Designing a minibinder for a bacterial PqqD family chaperone of lasso peptide biosynthesis

Target sequence: MTNIGMSTQIERNSEVVEALIDGETVMMDIESGNYYGLDLIATRIWQLIEKPLSVQAICSQLLSEYDVSEEQCHQDVIDFINQMAQVRTVTIA

Starting binder, 67 residues: QKDKETLRLYISNSTFRLFEISELDKEEIIEIVYALLKSFFSKENSSEEKIEKFYERAEKLIEKVLQ

Structure prediction before any mutation:
Amino acid sequence: MTNIGMSTQIERNSEVVEALIDGETVMMDIESGNYYGLDLIATRIWQLIEKPLSVQAICSQLLSEYDVSEEQCHQDVIDFINQMAQVRTVTIA
Amino acid sequence: QKDKETLRLYISNSTFRLFEISELDKEEIIEIVYALLKSFFSKENSSEEKIEKFYERAEKLIEKVLQ
Repeated sequence: MTNIGMSTQIERNSEVVEALIDGETVMMDIESGNYYGLDLIATRIWQLIEKPLSVQAICSQLLSEYDVSEEQCHQDVIDFINQMAQVRTVTIA
Repeated sequence: QKDKETLRLYISNSTFRLFEISELDKEEIIEIVYALLKSFFSKENSSEEKIEKFYERAEKLIEKVLQ
């Protein structure tokens, strides 16, 4: 996954169990036993990819919900998805 | 509406973290176990292997509460 573009599809790792606590997400990777916390914004992205979704679609939805420039949104989403993929909470198609 | 600073903090450092069970106090572990159990069993179960692994992880969390 050396390069993520706007058409890249993002999918949840099915081995991750997650739950919402006070608007934030707690995750557990069943295979590794590692736990992760997501803040409010990360939680929103996680909710958006309940079904596989492209980077473009994630960004379009966030732009409608948050006061952020298109360029900043694209960069932030790509950076976040890279981080999630590195710890195996999502897969990239 | 959220602003650019909120989204930016989300990406940089505090949006996403790895933690160890040994770093949590008992009340935090109980809340997490309860939330994860509810979530896992409110969804359509996948495989017996996944169910067994989930139970193993949940048992370890519960054991920490009991200590």

The site includes the target's strands around V17, M28 and Y35, and a helical face bearing I41, D76 and F80. The binder lays a short strand beside target G37 and rests two helices nearby. All structures here are modelled, and every effect on binding is predicted from those models rather than measured. Each candidate changes the parent, the best binder so far.

Candidate 1. Problem: Binder S39 hydrogen-bonds to the backbone of target E18, while R57 lies against target M28 and G33 and bonds to the backbone of target I30 and E31. What does S39T/R57V do? Solution: Predicted binding is reduced, and the parent stays. No reliable placement emerges. Valine cannot make arginine's side-chain hydrogen bonds, a plausible cost, though threonine may contribute.

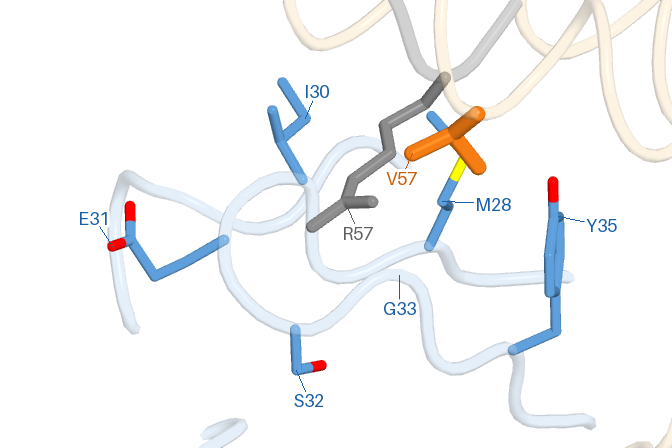
R57V near target M28, I30 and E31, with the old side chain gray, the new one orange and target residues blue. The close-ups each come from a single predicted structure, whose polar contacts are dashed; the discussion ignores those that don't recur across predictions.

Candidate 2. Problem: Binder E31 touches target I21 and sits near the like charge of target D22. How does E31R fare? Solution: Predicted binding is unchanged, so the parent stays. Arginine forms a salt bridge with D22, but water may compete too well for this pair to matter.

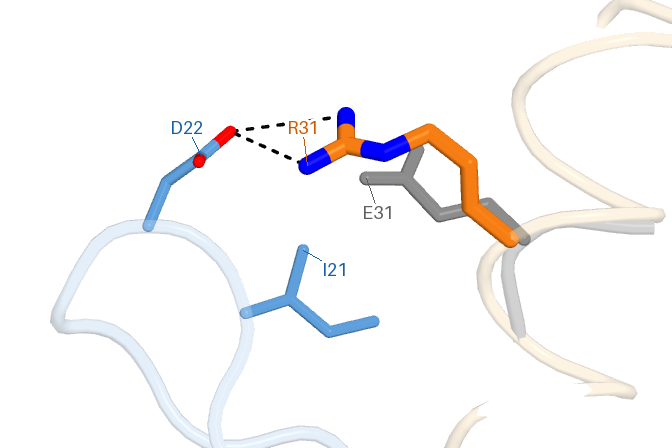
E31R beside target I21 and D22.

Candidate 3. Problem: Binder K50 bonds to the backbone of target S14 and touches target I30; F54 covers target V17, M28 and I30. What follows from K50Y/F54G? Solution: The modelled interaction gets weaker, and the pair is dropped. The binder's position becomes uncertain. Glycine removes a hydrophobic ring and tends to destabilize helices, though losing lysine could also matter.

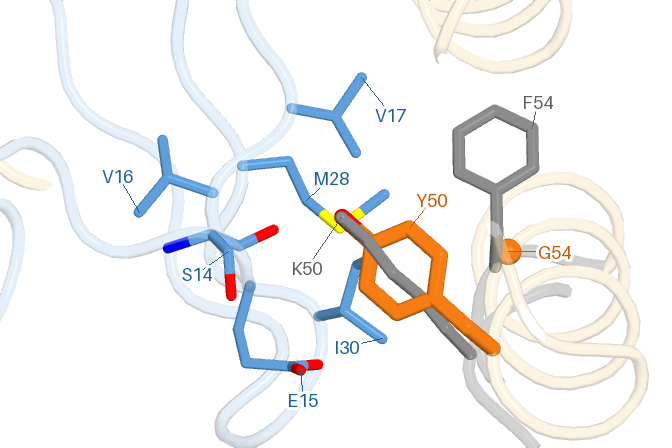
K50Y/F54G laid onto the parent's pose, near target S14, V17, M28 and I30.

Candidate 4. Problem: What happens when E31H replaces the binder glutamate beside target I21 and D22? Solution: The prediction stays level, and glutamate remains. Histidine only grazes I21. Removing the negative charge again gains nothing, suggesting that the repulsion costs little.

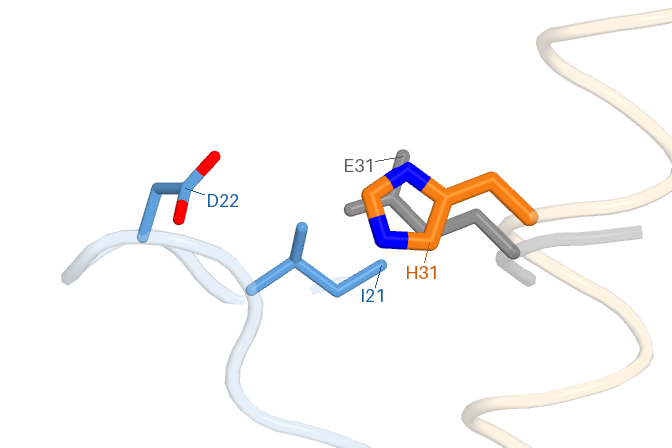
E31H beside target I21 and D22.

Candidate 5. Problem: Binder I11 touches target D76, and F40 rests on target V17 and I30. What is the effect of I11L/F40E? Solution: Predicted binding holds steady, and neither change is kept. Leucine adds target I41 and F80, while glutamate retains only V17. Gains and losses may cancel.

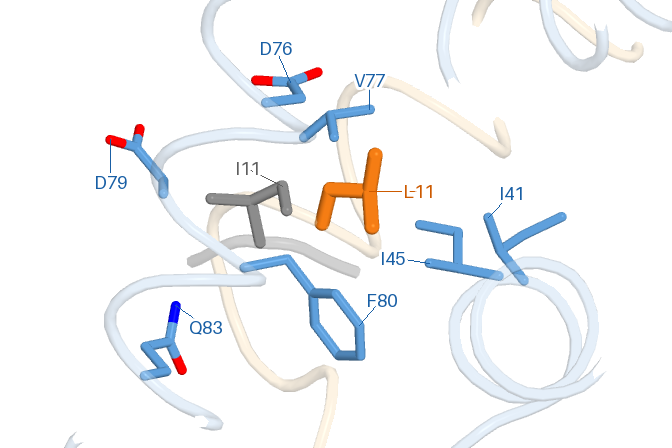
I11L near target I41, D76 and F80.

Candidate 6. Problem: Binder K4 and Y10 only brush target D67 and I41, respectively. How does K4R/Y10L compare? Solution: It ties with the parent in the prediction and is set aside. Arginine pairs with D67 and leucine skims target D39, L40 and I41, but binder K43 loses its salt bridge to target E18. Trading one charge pair for another may achieve little.

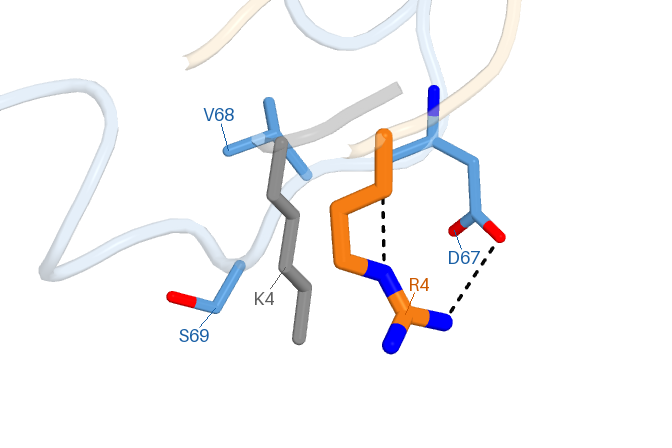
K4R near target D67, V68 and S69.

Candidate 7. Problem: Binder L7 has no lasting target contact, and F19 lies on target Y35 and Y36. What does L7E/F19I do? Solution: The modelled interaction gets much stronger, making this the new parent. Glutamate touches target Y66. Isoleucine keeps both tyrosines, adds target V26 and G37, and forms a backbone hydrogen bond with Y35. Its β-branched side chain favors extended backbones and may prolong the strand pairing, although neither change is tested alone.

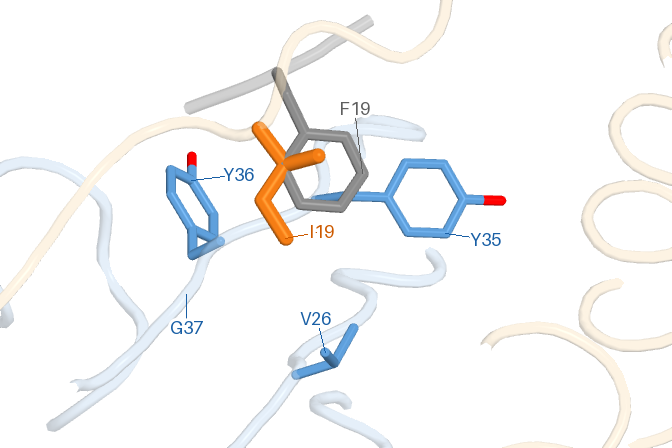
F19I beside target V26, Y35, Y36 and G37.

Candidate 8. Problem: Binder I11 now contacts target I41, I45, D76 and F80, while S14 scarcely reaches target D39. What comes of I11Y/S14F? Solution: Predicted binding is improved, and both changes carry forward. Phenylalanine takes over isoleucine's patch and adds target A42 and V77. Tyrosine hydrogen-bonds to D39 and the backbone of target L40 and I41. The pair probably fills the largely hydrophobic space between the helices while satisfying its polar rim.

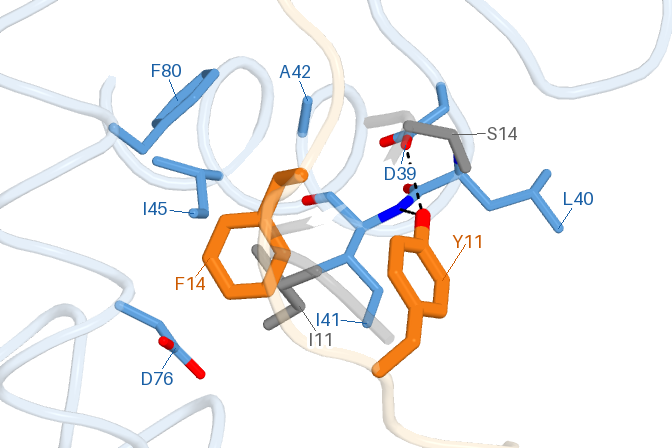
I11Y/S14F near target D39, I41, I45, D76 and F80, with the old binder laid onto the new pose.

Candidate 9. Problem: Binder S39 holds the backbone of target E18 and touches target A19; R57 spans target M28, I30, E31 and G33. How does S39T/R57S fare? Solution: It comes out far behind in the prediction and is discarded. Threonine preserves the E18 bond, but serine touches only M28. Losing arginine's hydrogen bonds to the target loop is a likely cause, though not an isolated one.

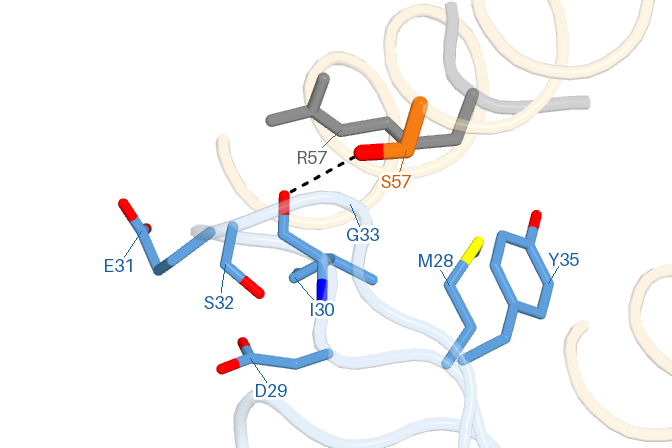
R57S near target M28, I30, E31 and G33.

Candidate 10. Problem: Binder R8 forms a salt bridge with target E65, and L36 nestles among target V17, E18, M28 and Y35. What is the result of R8T/L36E? Solution: The pair is computed to be strongly unfavorable, so the parent stays. No dependable arrangement is found. Glutamate would put a charge on a mostly hydrophobic surface, and threonine cannot sustain the salt bridge; either could be responsible.

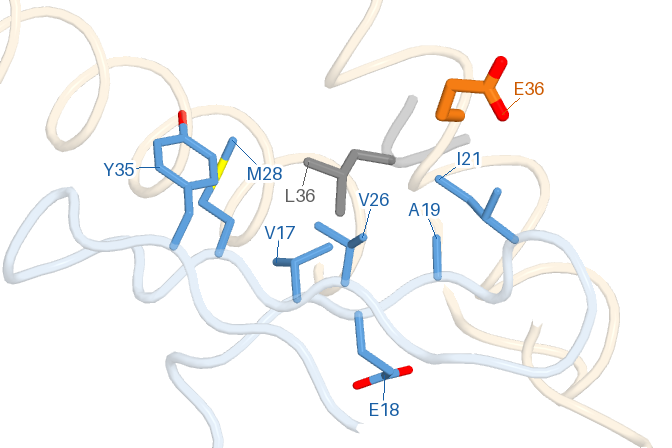
L36E laid onto the parent's pose, near target V17, E18, M28 and Y35.

Candidate 11. Problem: Binder N13 makes faint contact with target D39 and D76. What does N13D do? Solution: This candidate is predicted to bind more weakly and is not kept. Aspartate sits near D76, and binder Y10 loses its hydrogen bond to D76 and its contacts with target I41 and Y66. Repulsion probably unsettles the loop.

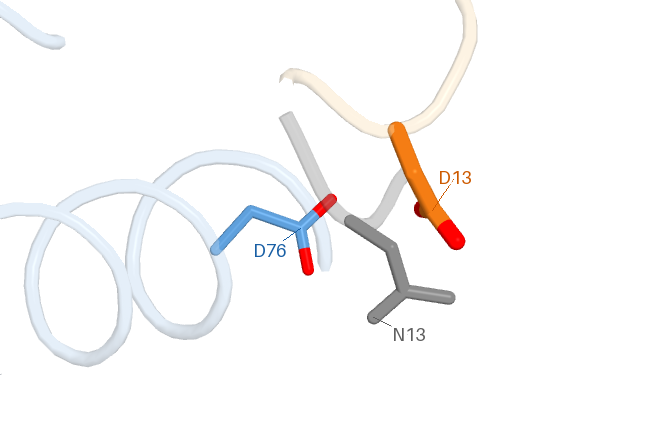
N13D beside target D76.

Candidate 12. Problem: Binder E31 still lies by target I21 and D22. How does E31R fare in the current parent? Solution: Predicted binding is unchanged, and the parent stands. The D22 salt bridge forms again, while binder T15 shifts its hydrogen bond from target D39 to Q83. Charge at position 31 appears to matter little.

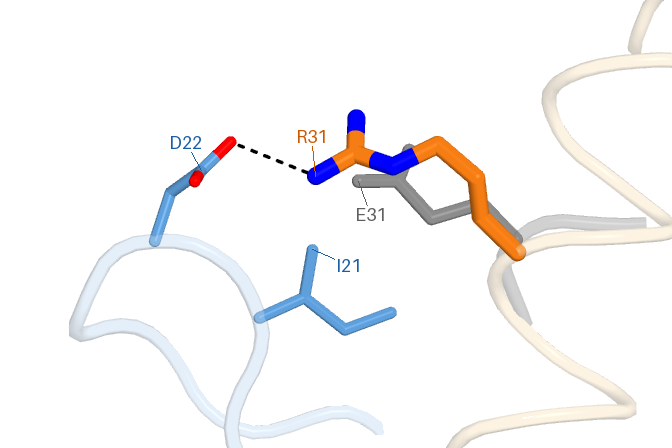
E31R near target I21 and D22.

Candidate 13. Problem: Binder L18 rests against target N34 and Y36. What follows from L18K? Solution: It comes out ahead in the prediction and becomes the parent. Lysine keeps both contacts, presumably through its hydrocarbon stem. Farther away, binder Y11 replaces Y10 against target Y66 and V68. The local contacts do not explain the gain.

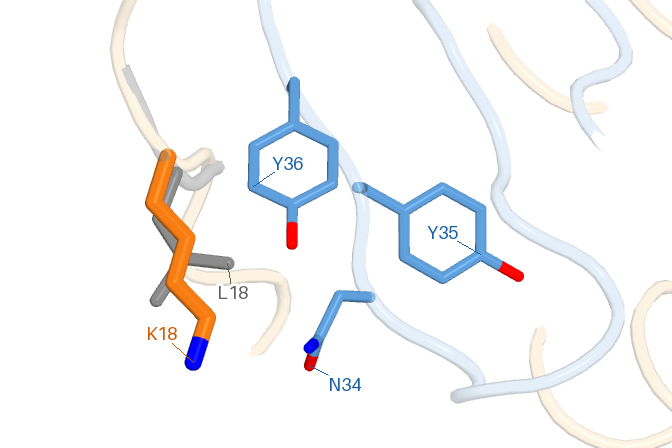
L18K beside target N34, Y35 and Y36.

Candidate 14. Problem: Binder E31 touches target I21, and S39 bonds to the backbone of target E18. What is the effect of E31F/S39D? Solution: Predicted binding is reduced, and both changes are dropped. Phenylalanine hardly meets I21; aspartate loses the hydrogen bond and brings a like charge near E18. Since position 31 tolerates other replacements, aspartate is the likelier cause.

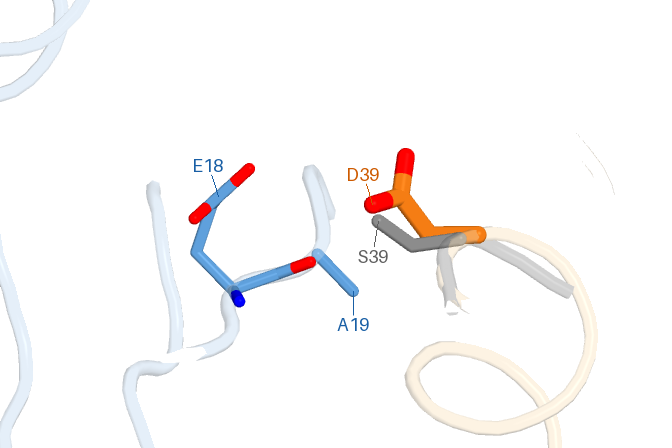
S39D beside target E18 and A19.

Candidate 15. Problem: Binder F54 covers target V17, M28 and I30, and L61 touches target Y35. How does F54W/L61Y compare? Solution: The modelled interaction gets much weaker, leaving the parent in place. Tryptophan retains only M28, tyrosine stays on Y35, and binder L36 loses M28. The larger rings may disturb how the helices sit, though their separate effects are unknown.

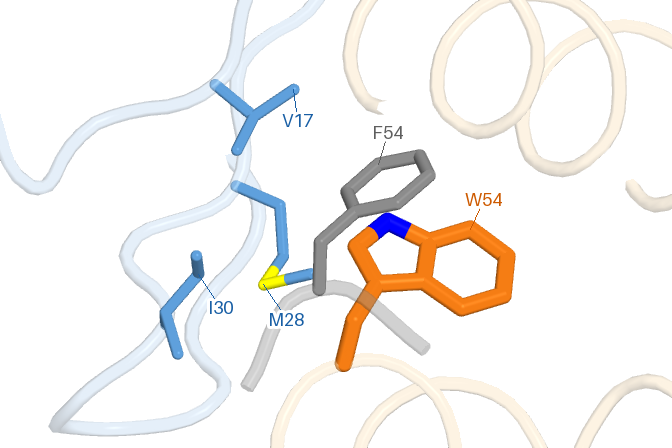
F54W near target V17, M28 and I30.

Candidate 16. Problem: Binder S39 and R57 bond to the target backbone, at E18 and at I30 and E31, respectively. What does S39I/R57V do? Solution: Predicted binding is greatly reduced, so the parent stays. Isoleucine touches target V17 and valine target M28, but these hydrogen bonds vanish. Hydrophobic contact apparently cannot replace them.

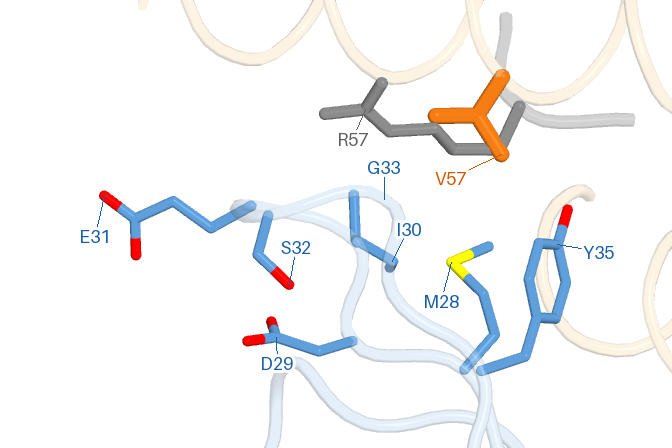
R57V near target M28, I30, E31 and G33.

Candidate 17. Problem: Binder F16 contacts target Y36, L38, F80, Q83, M84, V87 and T89, while L36 meets target V17, E18 and M28. What comes of F16I/L36F? Solution: This candidate is predicted to bind more tightly and becomes the parent. Isoleucine gives up V87 and T89, while phenylalanine adds target A19, V26, M27 and Y35. Broader coverage may help, as may isoleucine's preference for strands.

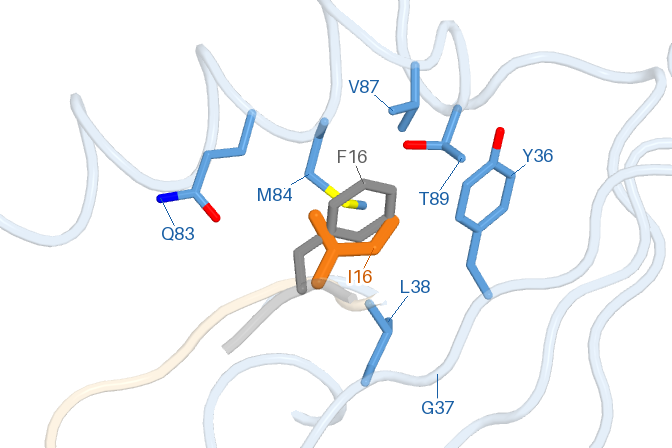
F16I near target Y36, L38, Q83, M84 and V87.

Candidate 18. Problem: Binder L9 touches target Y66 and makes backbone bonds with target E65 and D67; F36 spreads across the target strands around V17 and M28. How does L9F/F36L fare? Solution: The prediction is essentially unchanged, and the parent is retained. F9 keeps the same contacts, while L36 retreats to target V17, E18 and M28. Unless F9 compensates, the ring at 36 contributes less than its footprint suggests.

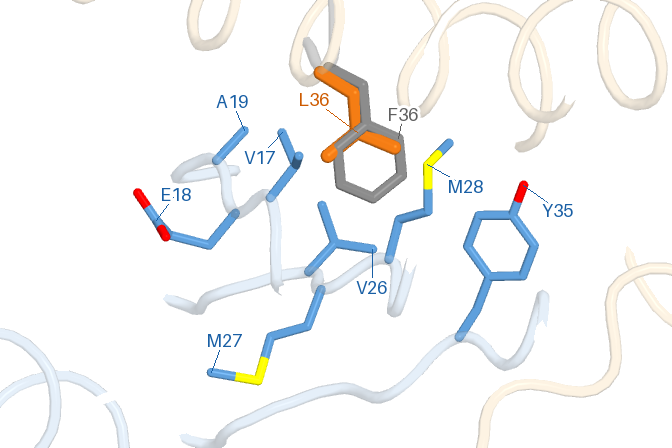
F36L near target V17, V26, M28 and Y35.

The best design is candidate 17, carrying L7E/I11Y/S14F/F16I/L18K/F19I/L36F. It is predicted to bind much more tightly than the start, with a confidently modelled interface.

Final sequence: QKDKETERLYYSNFTIRKIEISELDKEEIIEIVYAFLKSFFSKENSSEEKIEKFYERAEKLIEKVLQ

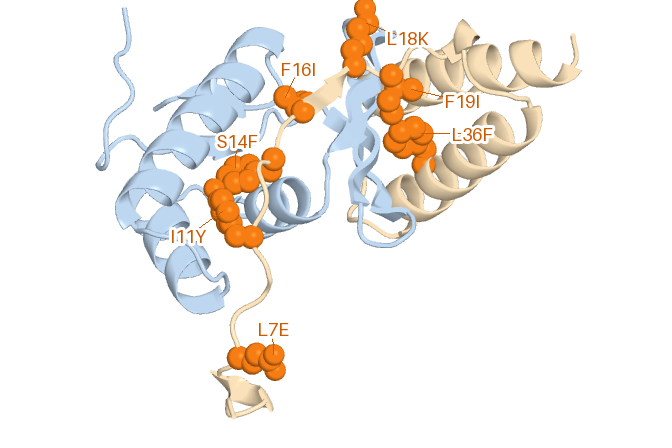
The final complex, with the target pale blue, the binder pale orange and side chains that differ from the start as orange spheres.

The predictions favor a binder that pairs its backbone with target Y35 and G37, with isoleucine at binder positions 16 and 19 and lysine at 18. On the target's helical face they favor F14 against I41, I45 and F80, with Y11 offering a hydrogen bond at the rim. Over target V17 and M28, they favor leucine or phenylalanine at binder 36 and phenylalanine at 54. Binder S39 and R57 are worth keeping for their hydrogen bonds to the target backbone. Most of these preferences are inferred from paired changes.

The predictions argue against aspartate at binder 13 and, less directly, against acidic residues at 36 or 39, glycine or tryptophan at 54, and short side chains at 57. Binder position 31 is permissive, and a salt bridge from it to target D22 brings no computed advantage.